The target is a DUF6896 domain-containing protein from Sphingobacteriaceae.

Target sequence: MKKIEEAVIDYFEFIIGYKILIDQKGIEESSFINKGKGELGLYKYHYHGAGCRLEKEGVICEYDYLPTNDYPIKFSSWKLFEFMETNPKWKAQDYNLDDVHHSLMTLVEKKKLFLLDLNGVMFPIFQIKDIRF

Starting minibinder sequence: MDLVEVFKKLLSGQMESGIVHDIFESESGRYVVLVVEKEDAERVKKRLERAFRTEAELYPDEEEDIAEIWVPSKASERVFELILGSVRRALQ

All structures here are computed, so every effect on binding is a prediction rather than a measurement.

Problem: With the starting design as the parent sequence, what does serine in place of Lys9, in the binder's first helix, do?

Solution: The mutant is expected to be a stronger binder and becomes the parent sequence. Lys9 only grazes the target's Val121, and serine lies just as lightly against the target's Met122 and Phe123. Such faint contacts do not explain the gain.

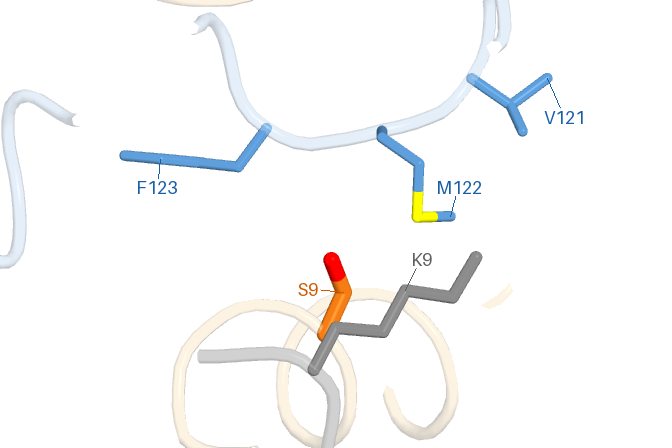
Serine (orange) in place of Lys9 (gray), with target residues Val121, Met122 and Phe123 in blue. The close-ups each come from a single predicted structure, whose polar contacts are dashed; some don't hold up in repeat predictions, and the text doesn't count them.

Problem: How does aspartate in place of Leu11, also in the binder's first helix, fare?

Solution: A far weaker binder is expected, so the parent sequence stays. Leu11 rests against the target's Trp78, and the mutant has no reliable modeled placement. A short, charged side chain probably makes a poor partner for that aromatic ring.

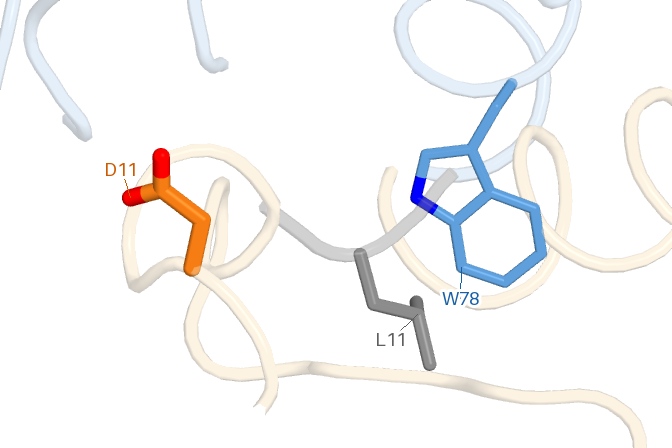
Aspartate in place of Leu11, overlaid on the parent pose beside target Trp78.

Problem: What if the binder has histidine in place of Ser17, in the first helix, and serine in place of Arg53, in a loop?

Solution: This mutant is expected to be a weaker binder and is dropped. Ser17 touches the target's His46, whereas histidine finds no steady partner. Serine at 53 hydrogen bonds to the target's Asn96 but gives up arginine's salt bridge to Asp99. Either loss could matter.

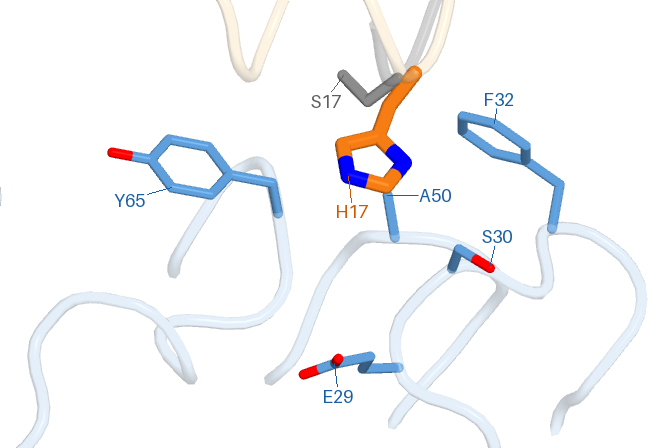
Histidine in place of Ser17, with the parent overlaid on the new pose, near target Glu29, Phe32 and Tyr65.

Problem: What comes of lysine in place of the binder's loop residue Arg53, with asparagine in place of Ser86 in the third helix?

Solution: The pair is expected to make a much weaker binder, and neither swap is kept. In the parent sequence, Arg53 forms a salt bridge with the target's Asp99 and Ser86 hydrogen bonds to the target's His101. The mutant cannot be placed with confidence, leaving the cause unresolved.

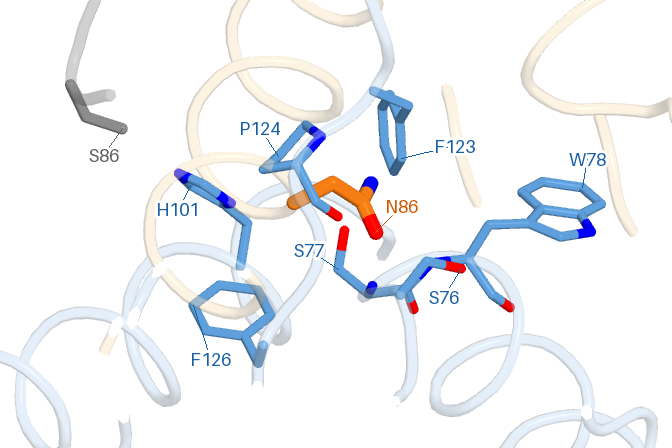
Asparagine in place of Ser86, overlaid on the parent pose near target His101, Phe123 and Pro124.

Problem: How does the binder respond to glutamate in place of Gln14, in the first helix, and histidine in place of Ile83, in the third?

Solution: It is expected to be a far weaker binder, and the parent sequence stands. Gln14 hydrogen bonds to the target's Glu82, while glutamate brings a negative charge near both that residue and Glu62. Histidine gains a hydrogen bond to the target's Asp98 but loses isoleucine's contact with Phe123 and Pro124. The binder shifts, perhaps through both repulsion and poorer packing.

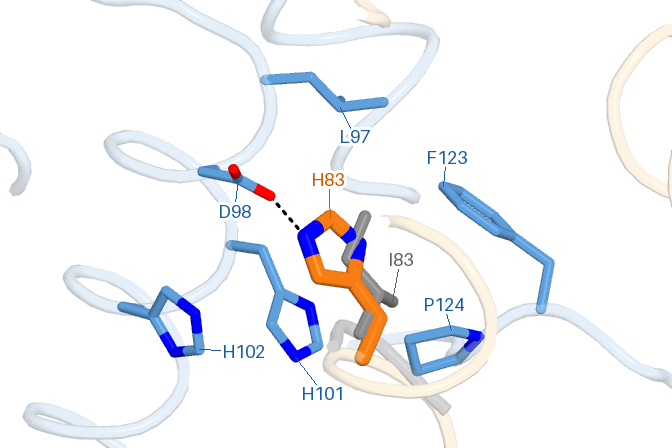
Histidine in place of Ile83, among target Leu97, Asp98, His101 and Phe123.

Problem: What about methionine in place of the binder's Ile83, on its own?

Solution: A much weaker binder is expected, and the swap is set aside. Ile83 nestles among the target's Leu97, His101, Phe123 and Pro124, but with methionine the binding arrangement is uncertain. Both side chains are hydrophobic, which suggests that isoleucine's compact, branched shape matters.

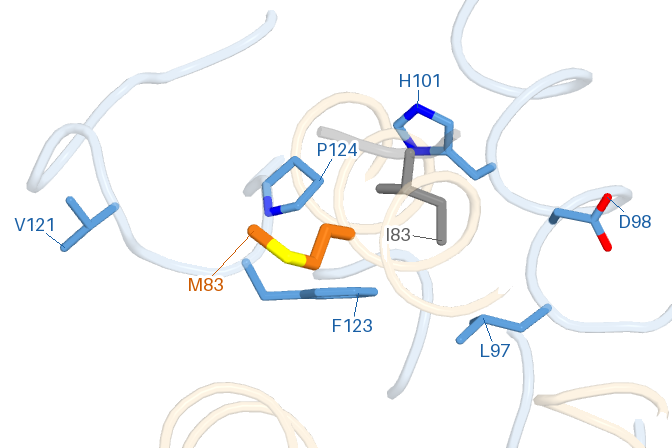
Methionine in place of Ile83, overlaid on the parent pose near target Leu97, His101, Phe123 and Pro124.

Problem: What follows from valine in place of Leu10, in the binder's first helix, and serine in place of Val87, in its third?

Solution: This mutant is expected to be a far stronger binder, and both swaps enter the parent sequence. Valine keeps leucine's contacts with the target's Trp78 and Phe123, while serine stays against the target's Pro124 and leaves Leu115. The binder's Glu5 and Ala51 now reach the target's Met122 and Trp78, respectively. Smaller side chains may let the surfaces settle together, though neither swap can be credited alone.

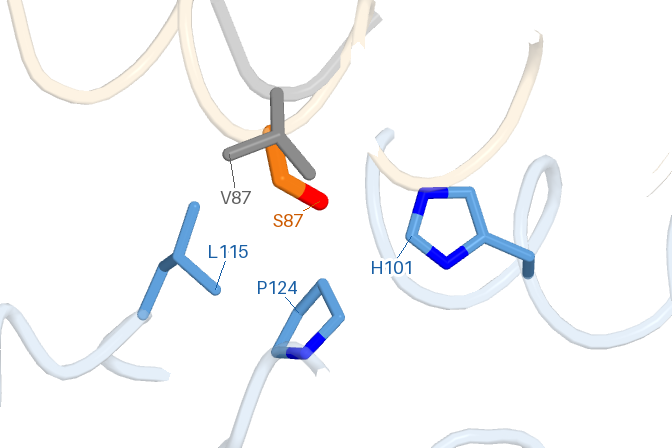
Serine in place of Val87, beside target His101, Leu115 and Pro124.

Problem: How do histidine in place of Ser9 and isoleucine in place of Ser87, in the same two binder helices, compare with the parent sequence?

Solution: Together they are expected to give a much weaker binder and are discarded. Position 9 trades the target's Met122 for Phe123. Isoleucine adds contacts with the target's His101, Met105 and Leu115, but the binder's Ile83 loses its backbone hydrogen bond to His101. Extra bulk at 87 may disturb the helix's fit.

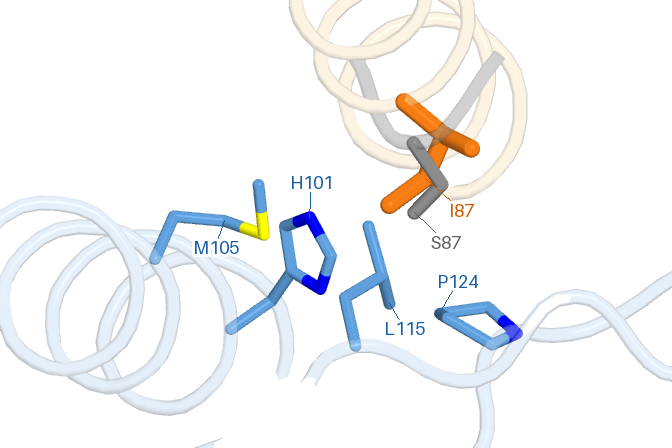
Isoleucine in place of Ser87, among target His101, Met105, Leu115 and Pro124.

Problem: What does lysine in place of Arg53, in the binder's loop, do by itself?

Solution: The mutant is expected to be a comparable binder, and the parent sequence keeps arginine. Lysine still lies against the target's Asn96, and the salt bridge moves from the target's Asp99 to Asp98. Either positive side chain seems to suit this acidic patch, which casts suspicion on asparagine at 86 in the earlier pair.

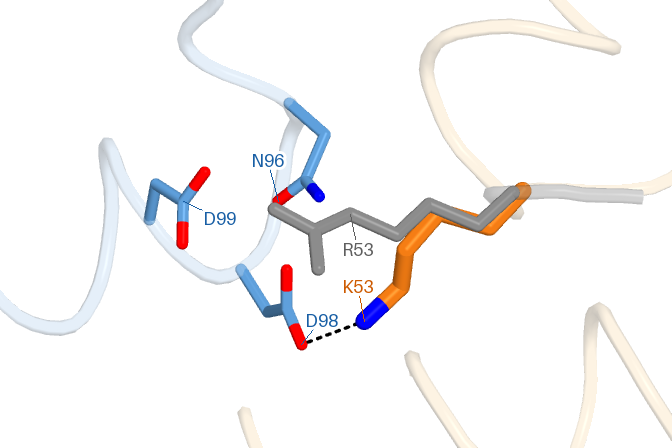
Lysine in place of the binder's Arg53, beside target Asn96, Asp98 and Asp99.

Problem: What happens with alanine in place of Val6 and aspartate in place of Gly13, both in the binder's first helix?

Solution: The expected result is a far weaker binder, so neither is retained. Alanine keeps valine's contact with the target's Met122. Glycine only brushes the target's His48 and Glu62, whereas aspartate presses against them, close to the negative charges of Glu62 and Asp64. Repulsion may outweigh its new salt bridge to the target's Lys79, although alanine could share the blame.

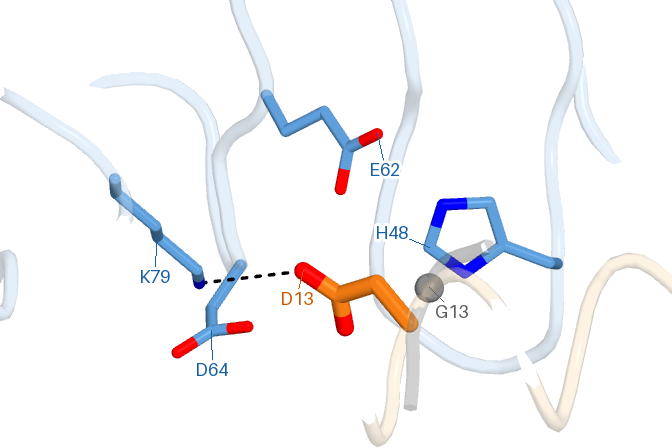
Aspartate in place of Gly13, near target His48, Glu62, Asp64 and Lys79.

Problem: How does phenylalanine in place of Ile83, in the binder's third helix, fare?

Solution: It is expected to yield a much weaker binder, and isoleucine stays. No dependable pose emerges for the mutant. The space that isoleucine fills among the target's Leu97, His101, Phe123 and Pro124 probably cannot take a large, rigid ring.

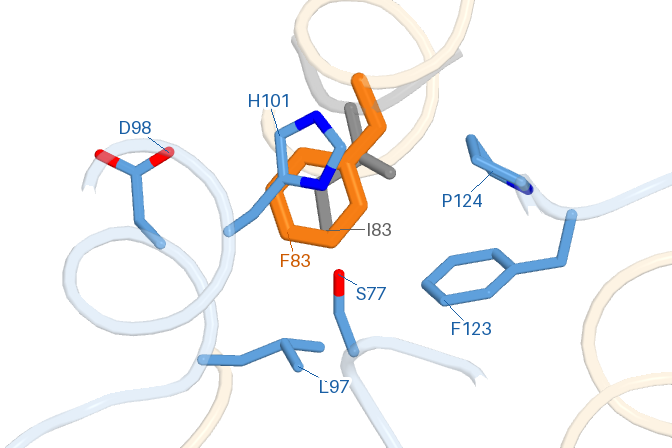
Phenylalanine in place of Ile83, with target Leu97, His101, Phe123 and Pro124.

Problem: What is the effect of tryptophan in place of Val6, in the binder's first helix?

Solution: A weaker binder is expected, leaving the parent sequence unchanged. Valine leans on the target's Met122, but tryptophan makes no lasting target contact, and the binder's Glu5 loses Met122 too. The large ring seems ill suited to this target loop.

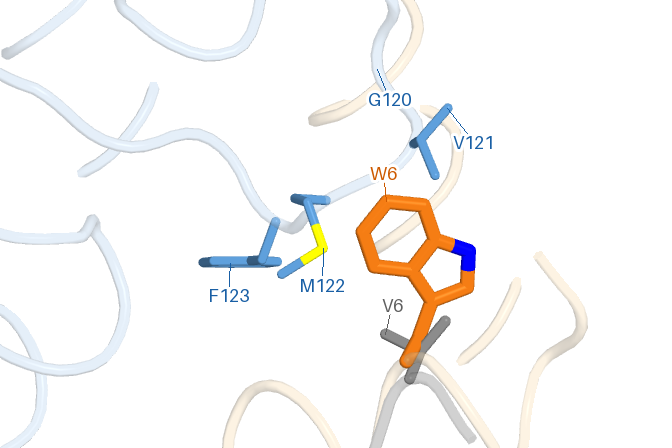
Tryptophan in place of Val6, near target Val121, Met122 and Phe123.

Problem: What if the binder carries isoleucine in place of Arg50, in the second helix, and serine in place of Arg53, in the following loop?

Solution: The mutant is expected to be a far weaker binder and goes no further. In the parent sequence, these arginines form salt bridges with the target's Asp94 and Asp99, respectively. The mutant's placement is uncertain, plausibly because it removes two positive charges facing an acidic surface.

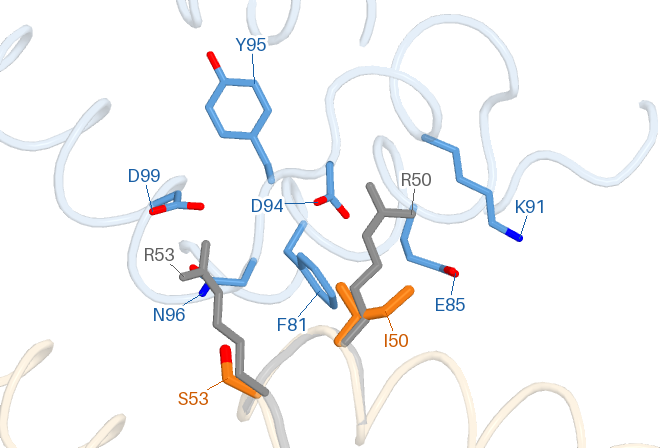
Isoleucine in place of Arg50 and serine in place of Arg53, overlaid on the parent pose near target Glu85, Asp94, Asn96 and Asp99.

Problem: What does tyrosine in place of the binder's Arg50 do alone?

Solution: Here a much weaker binder is expected, so arginine remains. Arg50 lies against the target's Glu85, pairs with Asp94 and hydrogen bonds to the backbone of Tyr95. Tyrosine gives no trustworthy pose, suggesting that a large, neutral side chain cannot stand in for the charged one.

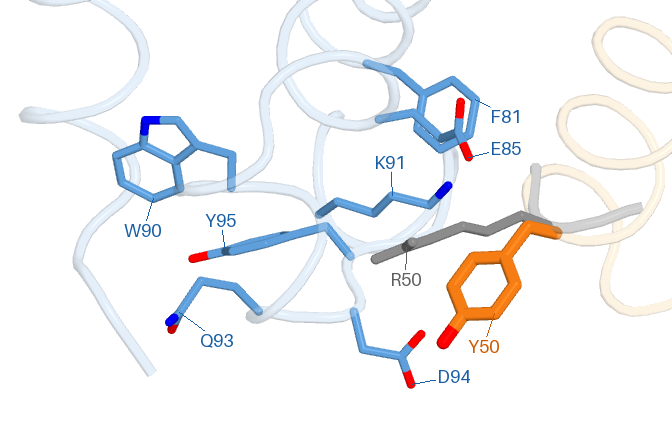
Tyrosine in place of Arg50, overlaid on the parent pose near target Glu85, Asp94 and Tyr95.

Problem: How does the binder respond to phenylalanine in place of Ser87, in its third helix?

Solution: It is expected to be a far weaker binder, and serine is retained. Phenylalanine keeps serine's contact with the target's Pro124 and reaches Leu115, but the binder's Leu91 loses its own contact with Leu115. This single swap supports the inference that bulk at 87 crowds the interface.

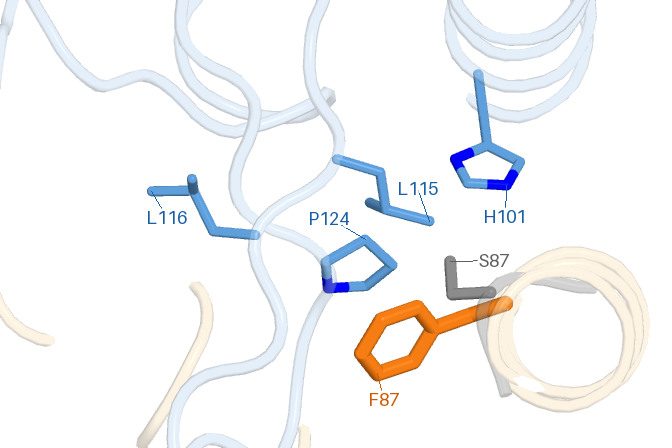
Phenylalanine in place of Ser87, beside target His101, Leu115 and Pro124.

Problem: What comes of histidine in place of Arg50, in the binder's second helix, with leucine in place of Ser87, in its third?

Solution: A much weaker binder is expected, and both swaps are dropped. The mutant cannot be reliably positioned. Mostly neutral histidine probably cannot replace arginine's salt bridge to the target's Asp94, and leucine adds bulk where serine meets the target's Pro124. Their effects cannot be separated.

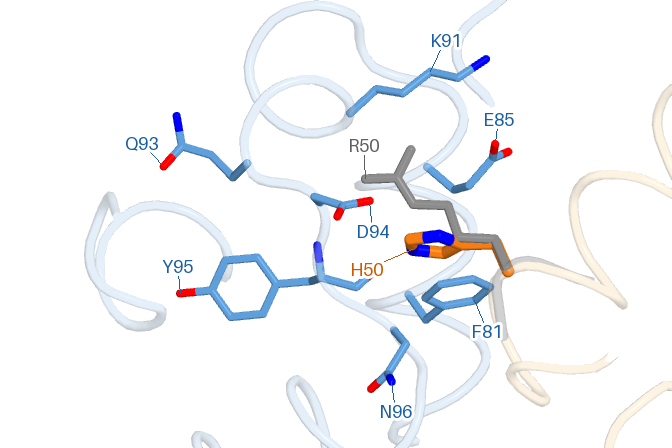
Histidine in place of Arg50, overlaid on the parent pose near target Glu85, Asp94 and Tyr95.

Problem: What about methionine in place of Val10, in the binder's first helix?

Solution: Expected to be a stronger binder, this mutant becomes the parent sequence. Methionine touches the target's Trp78 and Phe123, as valine does. The binder's Ser9 gains a hydrogen bond to the backbone of Phe123, and its Ser17 meets the target's His48, although the binder's Ala51 and Val79 lose contacts. A flexible side chain may fit the two aromatic rings better.

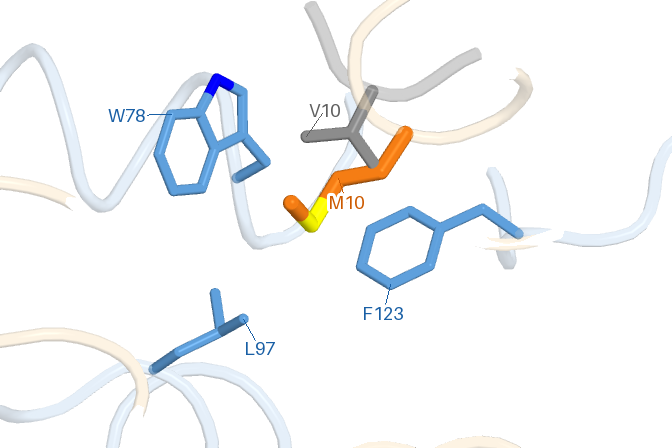
Methionine in place of Val10, among target Trp78, Leu97 and Phe123.

Problem: What happens with glutamate in place of Ser9, in the binder's first helix, and alanine in place of Ser87, in its third?

Solution: The mutant is expected to be a similar binder, so the parent sequence stays. Glutamate lies against the target's Val121 and Met122 without serine's hydrogen bonds to the backbone. Alanine keeps the target's Pro124 but loses a hydrogen bond to His101. New salt bridges from the binder's Arg47 and Arg53 to the target's Glu85 and Asp94 may compensate.

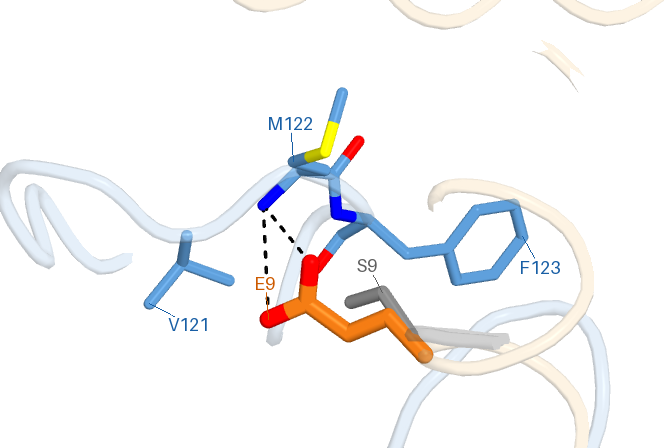
Glutamate in place of Ser9, beside target Val121, Met122 and Phe123.

The top-ranked design has serine in place of Lys9, methionine in place of Leu10 and serine in place of Val87. It is expected to be a far stronger binder than the starting design, and its interface is modeled with confidence.

Final sequence: MDLVEVFKSMLSGQMESGIVHDIFESESGRYVVLVVEKEDAERVKKRLERAFRTEAELYPDEEEDIAEIWVPSKASERVFELILGSSRRALQ

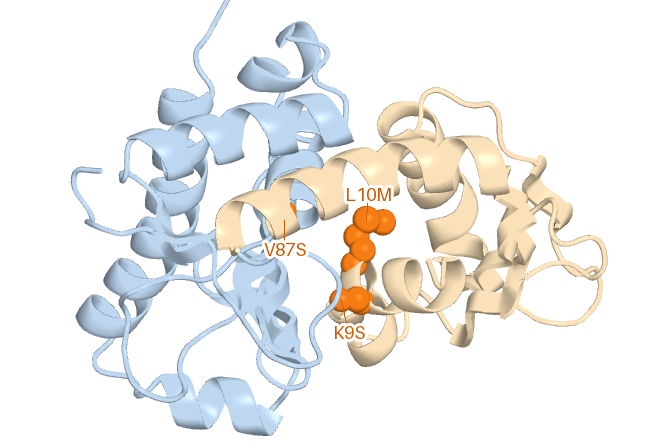
The final complex, with the target in pale blue, the binder in pale orange and the side chains that differ from the start as orange spheres.

Against this target, the predictions favor a closely fitted hydrophobic center. Binder positions 10 and 11 call for nonpolar side chains against the target's Trp78, with methionine ranking above valine at 10 and leucine far above aspartate at 11. Position 83 prefers isoleucine among the target's Leu97, His101, Phe123 and Pro124, where even methionine and phenylalanine fare badly.

Around that center, the predictions favor positive charge facing the target's Glu85, Asp94, Asp98 and Asp99: arginine at binder position 50, and arginine or lysine at 53. They also favor a small residue at 87, serine or perhaps alanine, and serine over lysine at 9. Serine at 86 is probably worth keeping for its hydrogen bond to the target's His101. Bulky rings at binder positions 6 and 87 are best avoided. So, on the less certain evidence of paired swaps, are acidic side chains at 13 and 14, close to the target's Glu62, Asp64 and Glu82.